# Mutating a small helical binder against a CdiI immunity protein, one step at a time

The target is a CdiI immunity protein domain-containing protein from Mixta, and the binder is a 78-residue minibinder. Every structure here is computed, and every effect is read from a structure prediction model's score for the interface; nothing has been measured.

Target sequence: MSNENYPSMREFFDIIWGPTSSDSFGFSYPEMVSTYINSVGRDEYLDYIIADIDKFLKEHPENASASVAFDALFSLPGFSLRFPPTLTVFLTWLSSYLKELAQQ

Starting binder sequence: QLKRLSNKLLDKIIDLFEEAVDEFREMGGDDDEDADEVEDKFLEKIEDASDEDDEEIDDEYYEYFKDNLREKLEVLMQ

A model of the two together, with the target as the first chain:
Amino acid sequence: MSNENYPSMREFFDIIWGPTSSDSFGFSYPEMVSTYINSVGRDEYLDYIIADIDKFLKEHPENASASVAFDALFSLPGFSLRFPPTLTVFLTWLSSYLKELAQQ
Amino acid sequence: QLKRLSNKLLDKIIDLFEEAVDEFREMGGDDDEDADEVEDKFLEKIEDASDEDDEEIDDEYYEYFKDNLREKLEVLMQ
């Protein structure tokens, strides 16, 4: 489907931070990520998420346009505001953190 | 990394952000004085939401939301 860009990134964000997500994954962004990843135990799954994030960042190198694209991807106005200090800095950190988790 | 805010509080803040943008549009905002007024109200409402939920918001978050709101309002001034 041509409008299924970044499907693994979409699923990852929907589960942890989407409208139906619970607050039970933790109190910090690293804790929330590691709690979820430990619960699903998916090696190849991590690779797909990382690839989608890296592709998104490559296609949207400037934060303003990335934020617009991100909010549109989820159909959630203001969703990118949940991820300080900017969406692109957050996604860069997240990609690195997931790579780190994949090596554990 | 800033400590994550609860989903409940974040939902309120994002709603307040959108209300602030709408208020600026409805008043016909076109200068920094109008933007300052809208921003001040927005930050006050965030503090009220923080008090209501008994969840403290770090000062860095106030700056973050304020700066994002100003950027949005400046686009509307054009």

1. The first mutant combines S6T and I14T. S6, in the binder's opening loop, has no lasting contact with the target. I14, on helix 1, lies against the target's G78 and R82. The predicted effect is negative, so the starting design remains the best design so far. The model finds no reliable placement for either threonine. Threonine is smaller and more polar than isoleucine, which may cost helix 1 some of its greasy surface, but the two mutations are not tested apart.

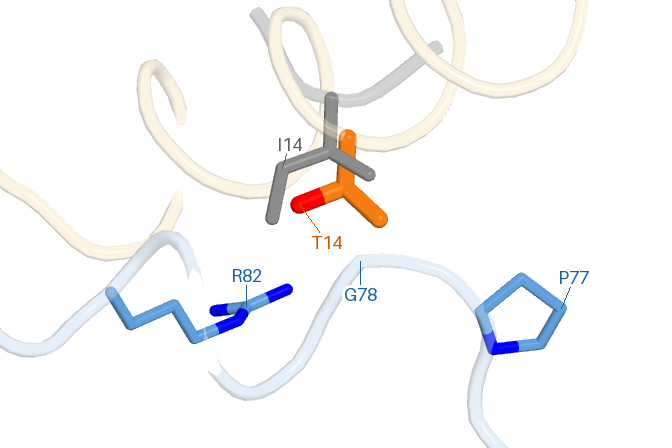
I14T beside the target's P77, G78 and R82, with the old side chain in gray, the new one in orange and the target's residues in blue. The close-ups each come from a single predicted structure, whose polar contacts are dashed; the discussion ignores those that don't recur across predictions.

2. E18S replaces a glutamate on helix 1 that has no steady partner on the target. The predicted effect is close to neutral, and the starting design stays in place. S18 finds no steady partner either. With nothing gained or lost at the interface, a flat result is what the contacts would suggest.

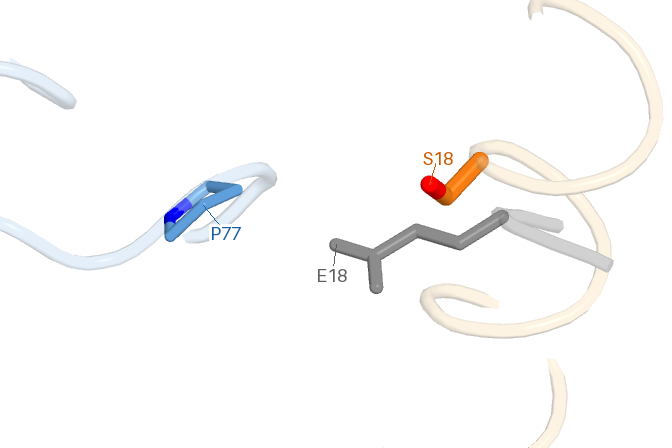
E18S on helix 1, shown with the target's P77.

3. This mutant carries L10I and F17L, both on helix 1. In the starting design L10 rests on the target's R82, and F17 covers the target's L81. The mutant is inferior by the score, and neither mutation is kept. Neither new side chain is placed with confidence. Leucine lacks the aromatic ring of phenylalanine, and isoleucine has a different shape from leucine, so either swap could loosen the fit; the pair cannot be untangled here.

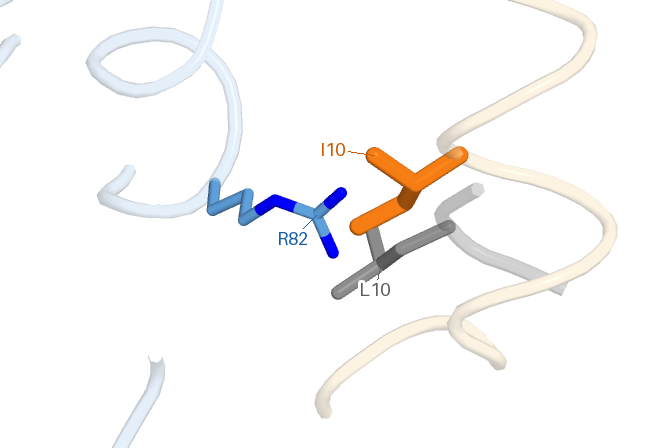
L10I on helix 1, next to the target's R82.

4. Y64T changes a tyrosine on helix 3. Y64 lies over the target's L81, P84 and P85, and its side chain also hydrogen-bonds to the backbone of L81. Predicted affinity falls, and the starting design is still the best design so far. T64 has no dependable pose. Threonine keeps a hydroxyl but has no ring, so the likely loss is the broad aromatic surface over the leucine and prolines.

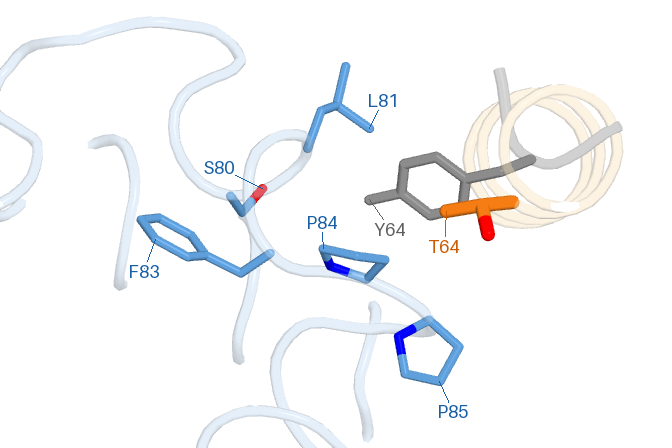
Y64T on helix 3, near the target's S80, L81, F83, P84 and P85.

5. Y64R puts a long, charged side chain at the same position, in place of the tyrosine that covers L81, P84 and P85 and bonds to the backbone of L81. This mutant is expected to be a much weaker binder, and Y64 stays. The model gives no trustworthy position for R64. Arginine has the length but not the aromatic ring, and its positive charge is probably a poor match for a leucine and prolines.

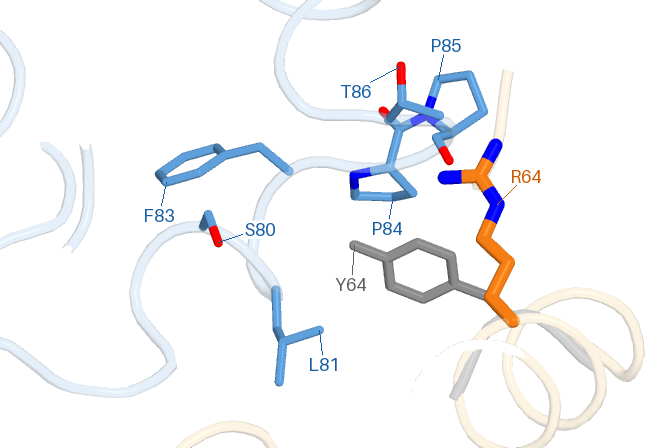
Y64R laid onto the earlier design's pose, near the target's S80, L81, F83, P84, P85 and T86.

6. E18P returns to the helix 1 glutamate that has no steady contact with the target, this time replacing it with proline. The mutant scores below the best design so far and is dropped. P18 is not placed confidently. The lost contacts cannot explain this, since there were none. Proline tends to disturb a helix when it sits inside one, so the harm may come through the shape of helix 1.

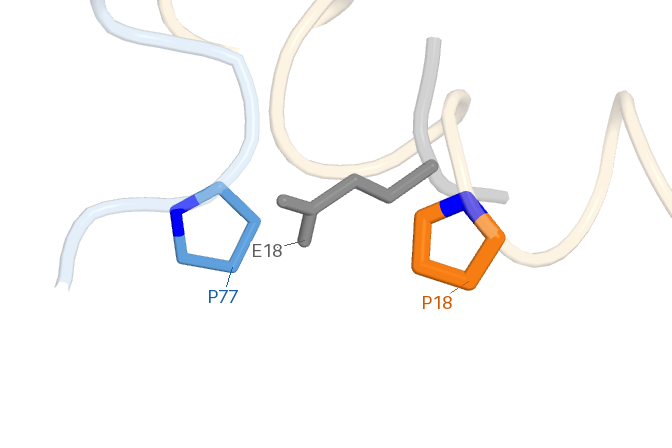
E18P on helix 1, shown with the target's P77.

7. L2A and K3Q both fall in the binder's opening loop. L2 rests on the target's P84, while K3 only grazes the target's F27. Together they leave the prediction about where it was, and the starting design is retained. A2 now makes slight contact with the target's Y29 instead of P84, and Q3 brushes F27 and S28. The original contacts of these two side chains may simply contribute little, although opposing effects could also cancel.

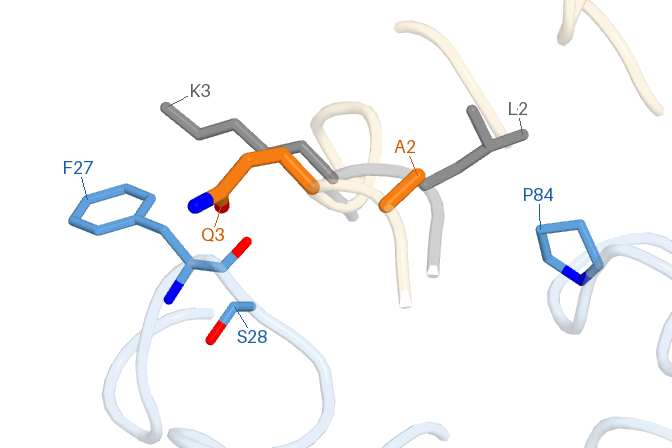
L2A and K3Q in the opening loop, near the target's F27, S28 and P84.

8. K72Y swaps a lysine on helix 3 for a tyrosine. K72 has no steady contact with the target. The predicted effect is strongly positive, and K72Y becomes part of the best design so far. Y72 settles against the target's V68, and the whole binder shifts in its predicted pose. R4 gains a side-chain hydrogen bond to the backbone of the target's F27 but leaves M32; F17 now reaches P77 and G78; Y61 leaves P84. An aromatic ring suits a nonpolar neighbor such as valine better than lysine's charged end does, though the shift means that Y72's own contact may be only part of the gain.

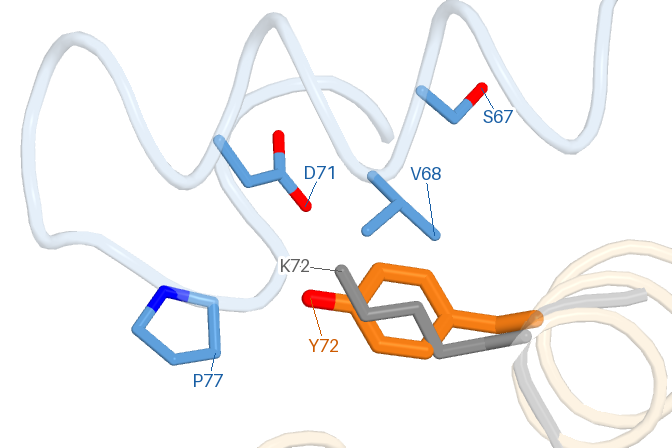
K72Y with the old binder laid onto the new pose, around the target's S67, V68, D71 and P77.

9. Y72H tests the new tyrosine, which sits against V68, by replacing it with histidine. The mutant is far inferior by the score, and Y72 is kept. H72 still touches V68 and even adds a hydrogen bond to the target's D71. Elsewhere, V75 loses A64, I14 loses L81, and the hydrogen bond from Y64 moves from the backbone of L81 to that of S80. Histidine's ring is smaller and more polar than tyrosine's, and one extra polar contact does not seem to make up for that.

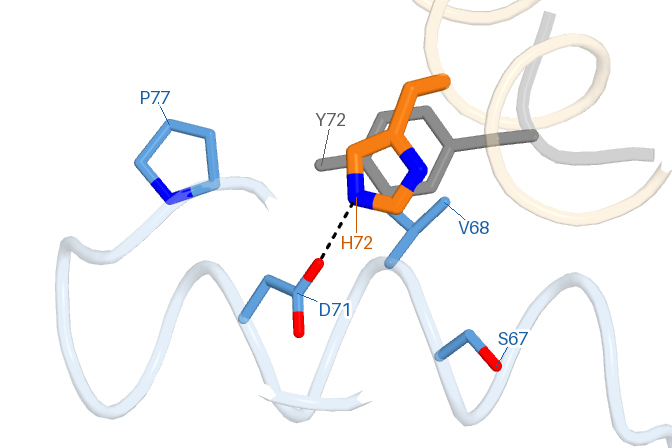
Y72H on helix 3, around the target's S67, V68, D71 and P77.

10. Y72M comes together with V75I, also on helix 3. Y72 contacts the target's V68, and V75 fits against A64 and V68. Predicted affinity falls steeply, and both original residues stay. Neither M72 nor I75 has a pose the model trusts. Methionine is greasy but not aromatic, so nonpolar character alone may not be enough at position 72; the share owed to V75I is unknown.

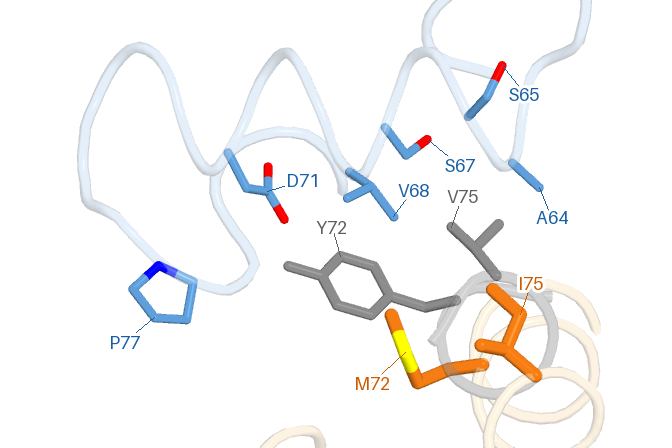
Y72M and V75I on helix 3, with the target's A64, S65, S67, V68, D71 and P77.

11. E18S appears again, now in the shifted pose that came with K72Y. Here E18 lies against the target's P77, a contact it lacks in the starting design. The mutant is expected to be a stronger binder, and E18S joins K72Y in the best design so far. S18 stays against P77 and adds a side-chain hydrogen bond to that residue's backbone. V21 also comes to rest on P77, while N7 loses its hydrogen bond to the target's D23. A small, uncharged polar side chain probably suits this close spot better than a bulky, charged one.

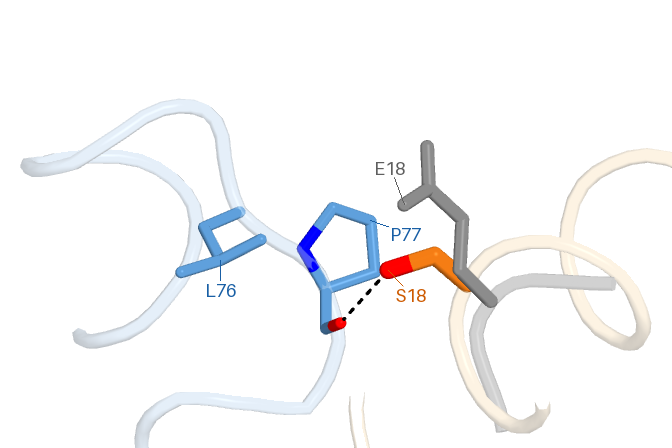
E18S in the shifted pose, beside the target's L76 and P77.

12. D48E lies on helix 2, where D48 makes no steady contact with the target. The score hardly moves, and D48 is kept. E48 does not reach the target either. Both side chains are acidic and differ only in length, so little change is expected away from the interface.

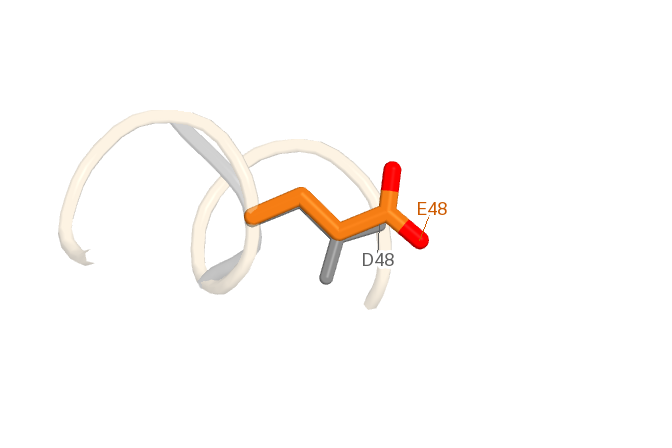
D48E on helix 2, with no target residue close enough to be drawn.

13. L10M and Y61H are made together. L10, on helix 1, rests on the target's R82. Y61, on helix 3, has had no steady contact since the pose shifted. The mutant is superior by the score, and both mutations are carried forward alongside K72Y and E18S. M10 touches L81 as well as R82, H61 still has no steady partner, and I14 gives up its contact with L81. Methionine's long, flexible side chain may explain the wider reach at position 10, but the pair is never split, so the credit remains shared.

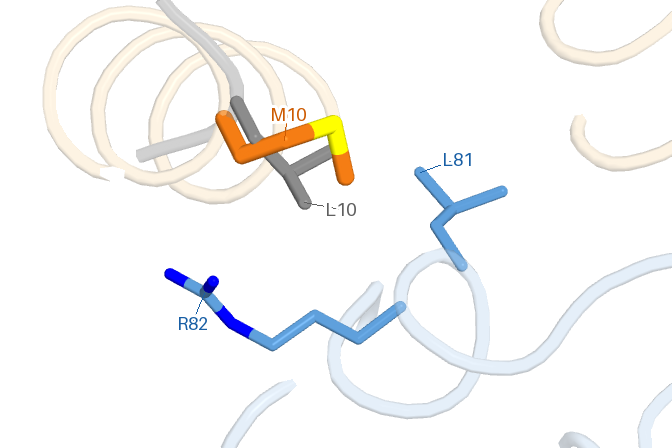
L10M on helix 1, next to the target's L81 and R82.

14. F17V and V21E both alter helix 1. F17 lies across the target's P77, G78 and L81, and V21 rests on P77. The predicted effect is strongly negative, and neither mutation is kept. The model cannot place either new side chain with confidence. Valine offers much less surface than phenylalanine, and glutamate brings a negative charge to a nonpolar contact. Either could do harm, and this mutant does not say which matters more.

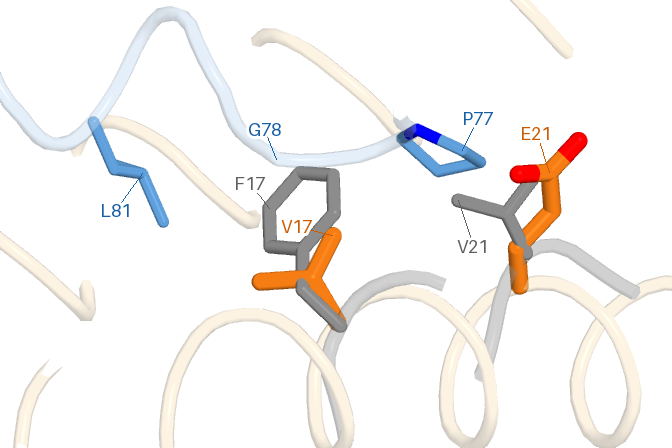
F17V and V21E on helix 1, near the target's P77, G78 and L81.

15. E71P changes a helix 3 residue that only skims the target's N63 and A64. The prediction stays about level, and E71 is retained. P71 still grazes A64, while neighboring Y72 picks up contact with S67 and a hydrogen bond to D71. Proline often disturbs helices, yet the model shows no clear penalty here. The contacts do not settle why; the small gains at Y72 may offset some cost.

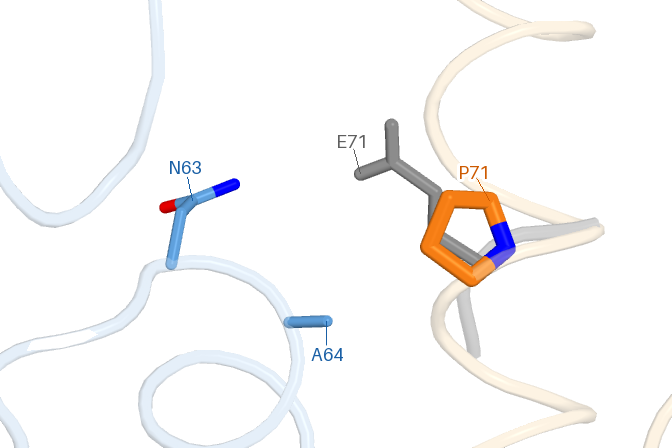
E71P on helix 3, near the target's N63 and A64.

16. Y64A trims the helix 3 tyrosine down to a single methyl group. In the best design so far, Y64 covers L81 and P84 and hydrogen-bonds to the backbone of L81. The mutant is predicted to bind far more weakly, and Y64 remains. A64 has no lasting contact with the target, and L2 also loses its hold on P84. Alanine has neither the ring nor the hydroxyl, so both kinds of interaction disappear.

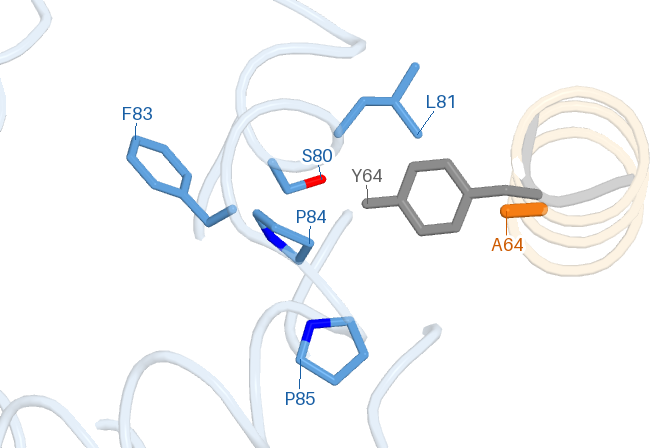
Y64A on helix 3, near the target's S80, L81, F83, P84 and P85.

17. N7I replaces a polar residue on helix 1. In the best design so far, N7 hydrogen-bonds to the target's D23. Predicted affinity drops, and N7 is kept. I7 has only a faint contact with D23. Isoleucine's side chain cannot form hydrogen bonds, so it is likely a poor partner for a charged aspartate.

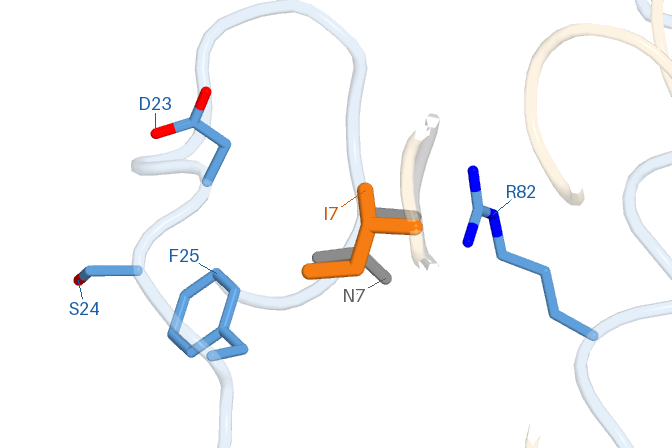
N7I on helix 1, near the target's D23, S24, F25 and R82.

18. Y64N gives position 64 a small polar side chain in place of the tyrosine that covers L81 and P84 and bonds to the backbone of L81. The mutant falls far behind the best design so far, and Y64 stays again. N64 merely brushes P85. E71 gains contact with A64, but V75 loses S65. Asparagine can form hydrogen bonds, yet it lacks the large ring, which fits the losses seen with threonine, arginine and alanine.

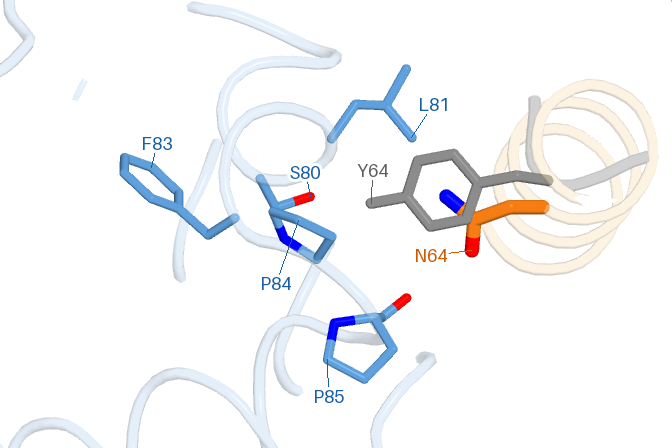
Y64N on helix 3, near the target's S80, L81, F83, P84 and P85.

19. Y72I exchanges the helix 3 tyrosine for a branched, nonpolar side chain. Y72 now lies against the target's V68, D71 and P77. The mutant is expected to be a much weaker binder, and Y72 is retained. I72 has no pose that can be relied on. Isoleucine is greasy but smaller than tyrosine and without its ring, so it probably cannot cover the same surface.

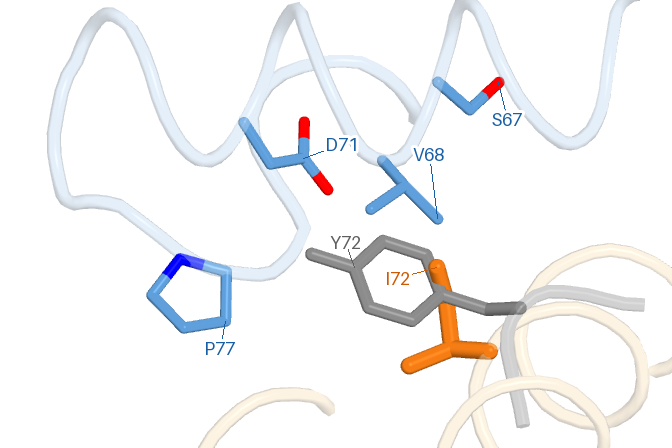
Y72I on helix 3, around the target's S67, V68, D71 and P77.

The best design overall is the mutant from paragraph 13, which carries K72Y, E18S, L10M and Y61H. It is predicted to be far superior to the starting design, and the model is confident in its interface.

Final binder sequence: QLKRLSNKLMDKIIDLFSEAVDEFREMGGDDDEDADEVEDKFLEKIEDASDEDDEEIDDEHYEYFKDNLREYLEVLMQ

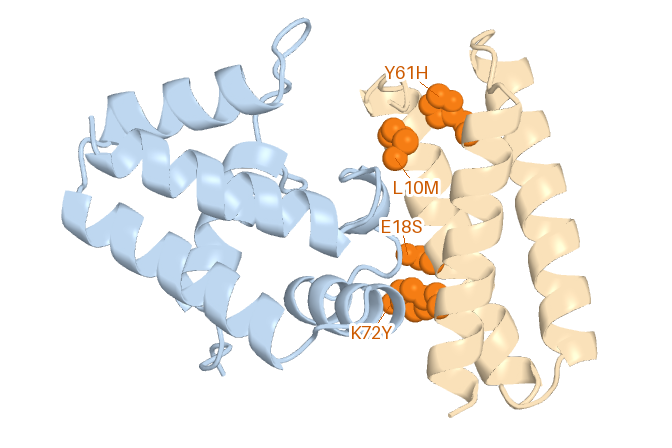
The whole final complex, with the target in pale blue, the binder in pale orange and the side chains that differ from the start as orange spheres.

What this target wants, as far as the predictions go, is a binder with broad nonpolar surface on helices 1 and 3 and a few well-placed polar groups. On helix 3, the predictions favor tyrosine at 64, over the target's L81 and P84, and at 72, against V68, D71 and P77. Every substitute tried at either position scores worse, whether polar, charged or simply greasy, so a large aromatic ring looks important at both. V75 adds nonpolar contact with A64, S65 and V68, but it is changed only alongside Y72.

On helix 1, the predictions lean toward keeping phenylalanine at 17, against P77, G78 and L81, and greasy side chains at 14 and 21. Those positions are changed only in pairs, so the advice is tentative. Methionine at 10 belongs to a favorable pair, and its own share is unknown. Serine suits position 18 beside P77, though its benefit appears only in the shifted pose, and proline there is unfavorable in the starting one.

Polar contacts matter too. Asparagine at 7 is favored over isoleucine opposite D23. R4, which bonds to the backbone of F27, and D11, which forms a salt bridge with R82, are sensible to keep, although neither is tested. Positions 2, 3, 48 and 71 seem more forgiving of the changes tried.

The main things to avoid are shrinking the tyrosines at 64 and 72, placing a charge over L81 and the prolines, and assuming that one new hydrogen bond will repay lost aromatic surface.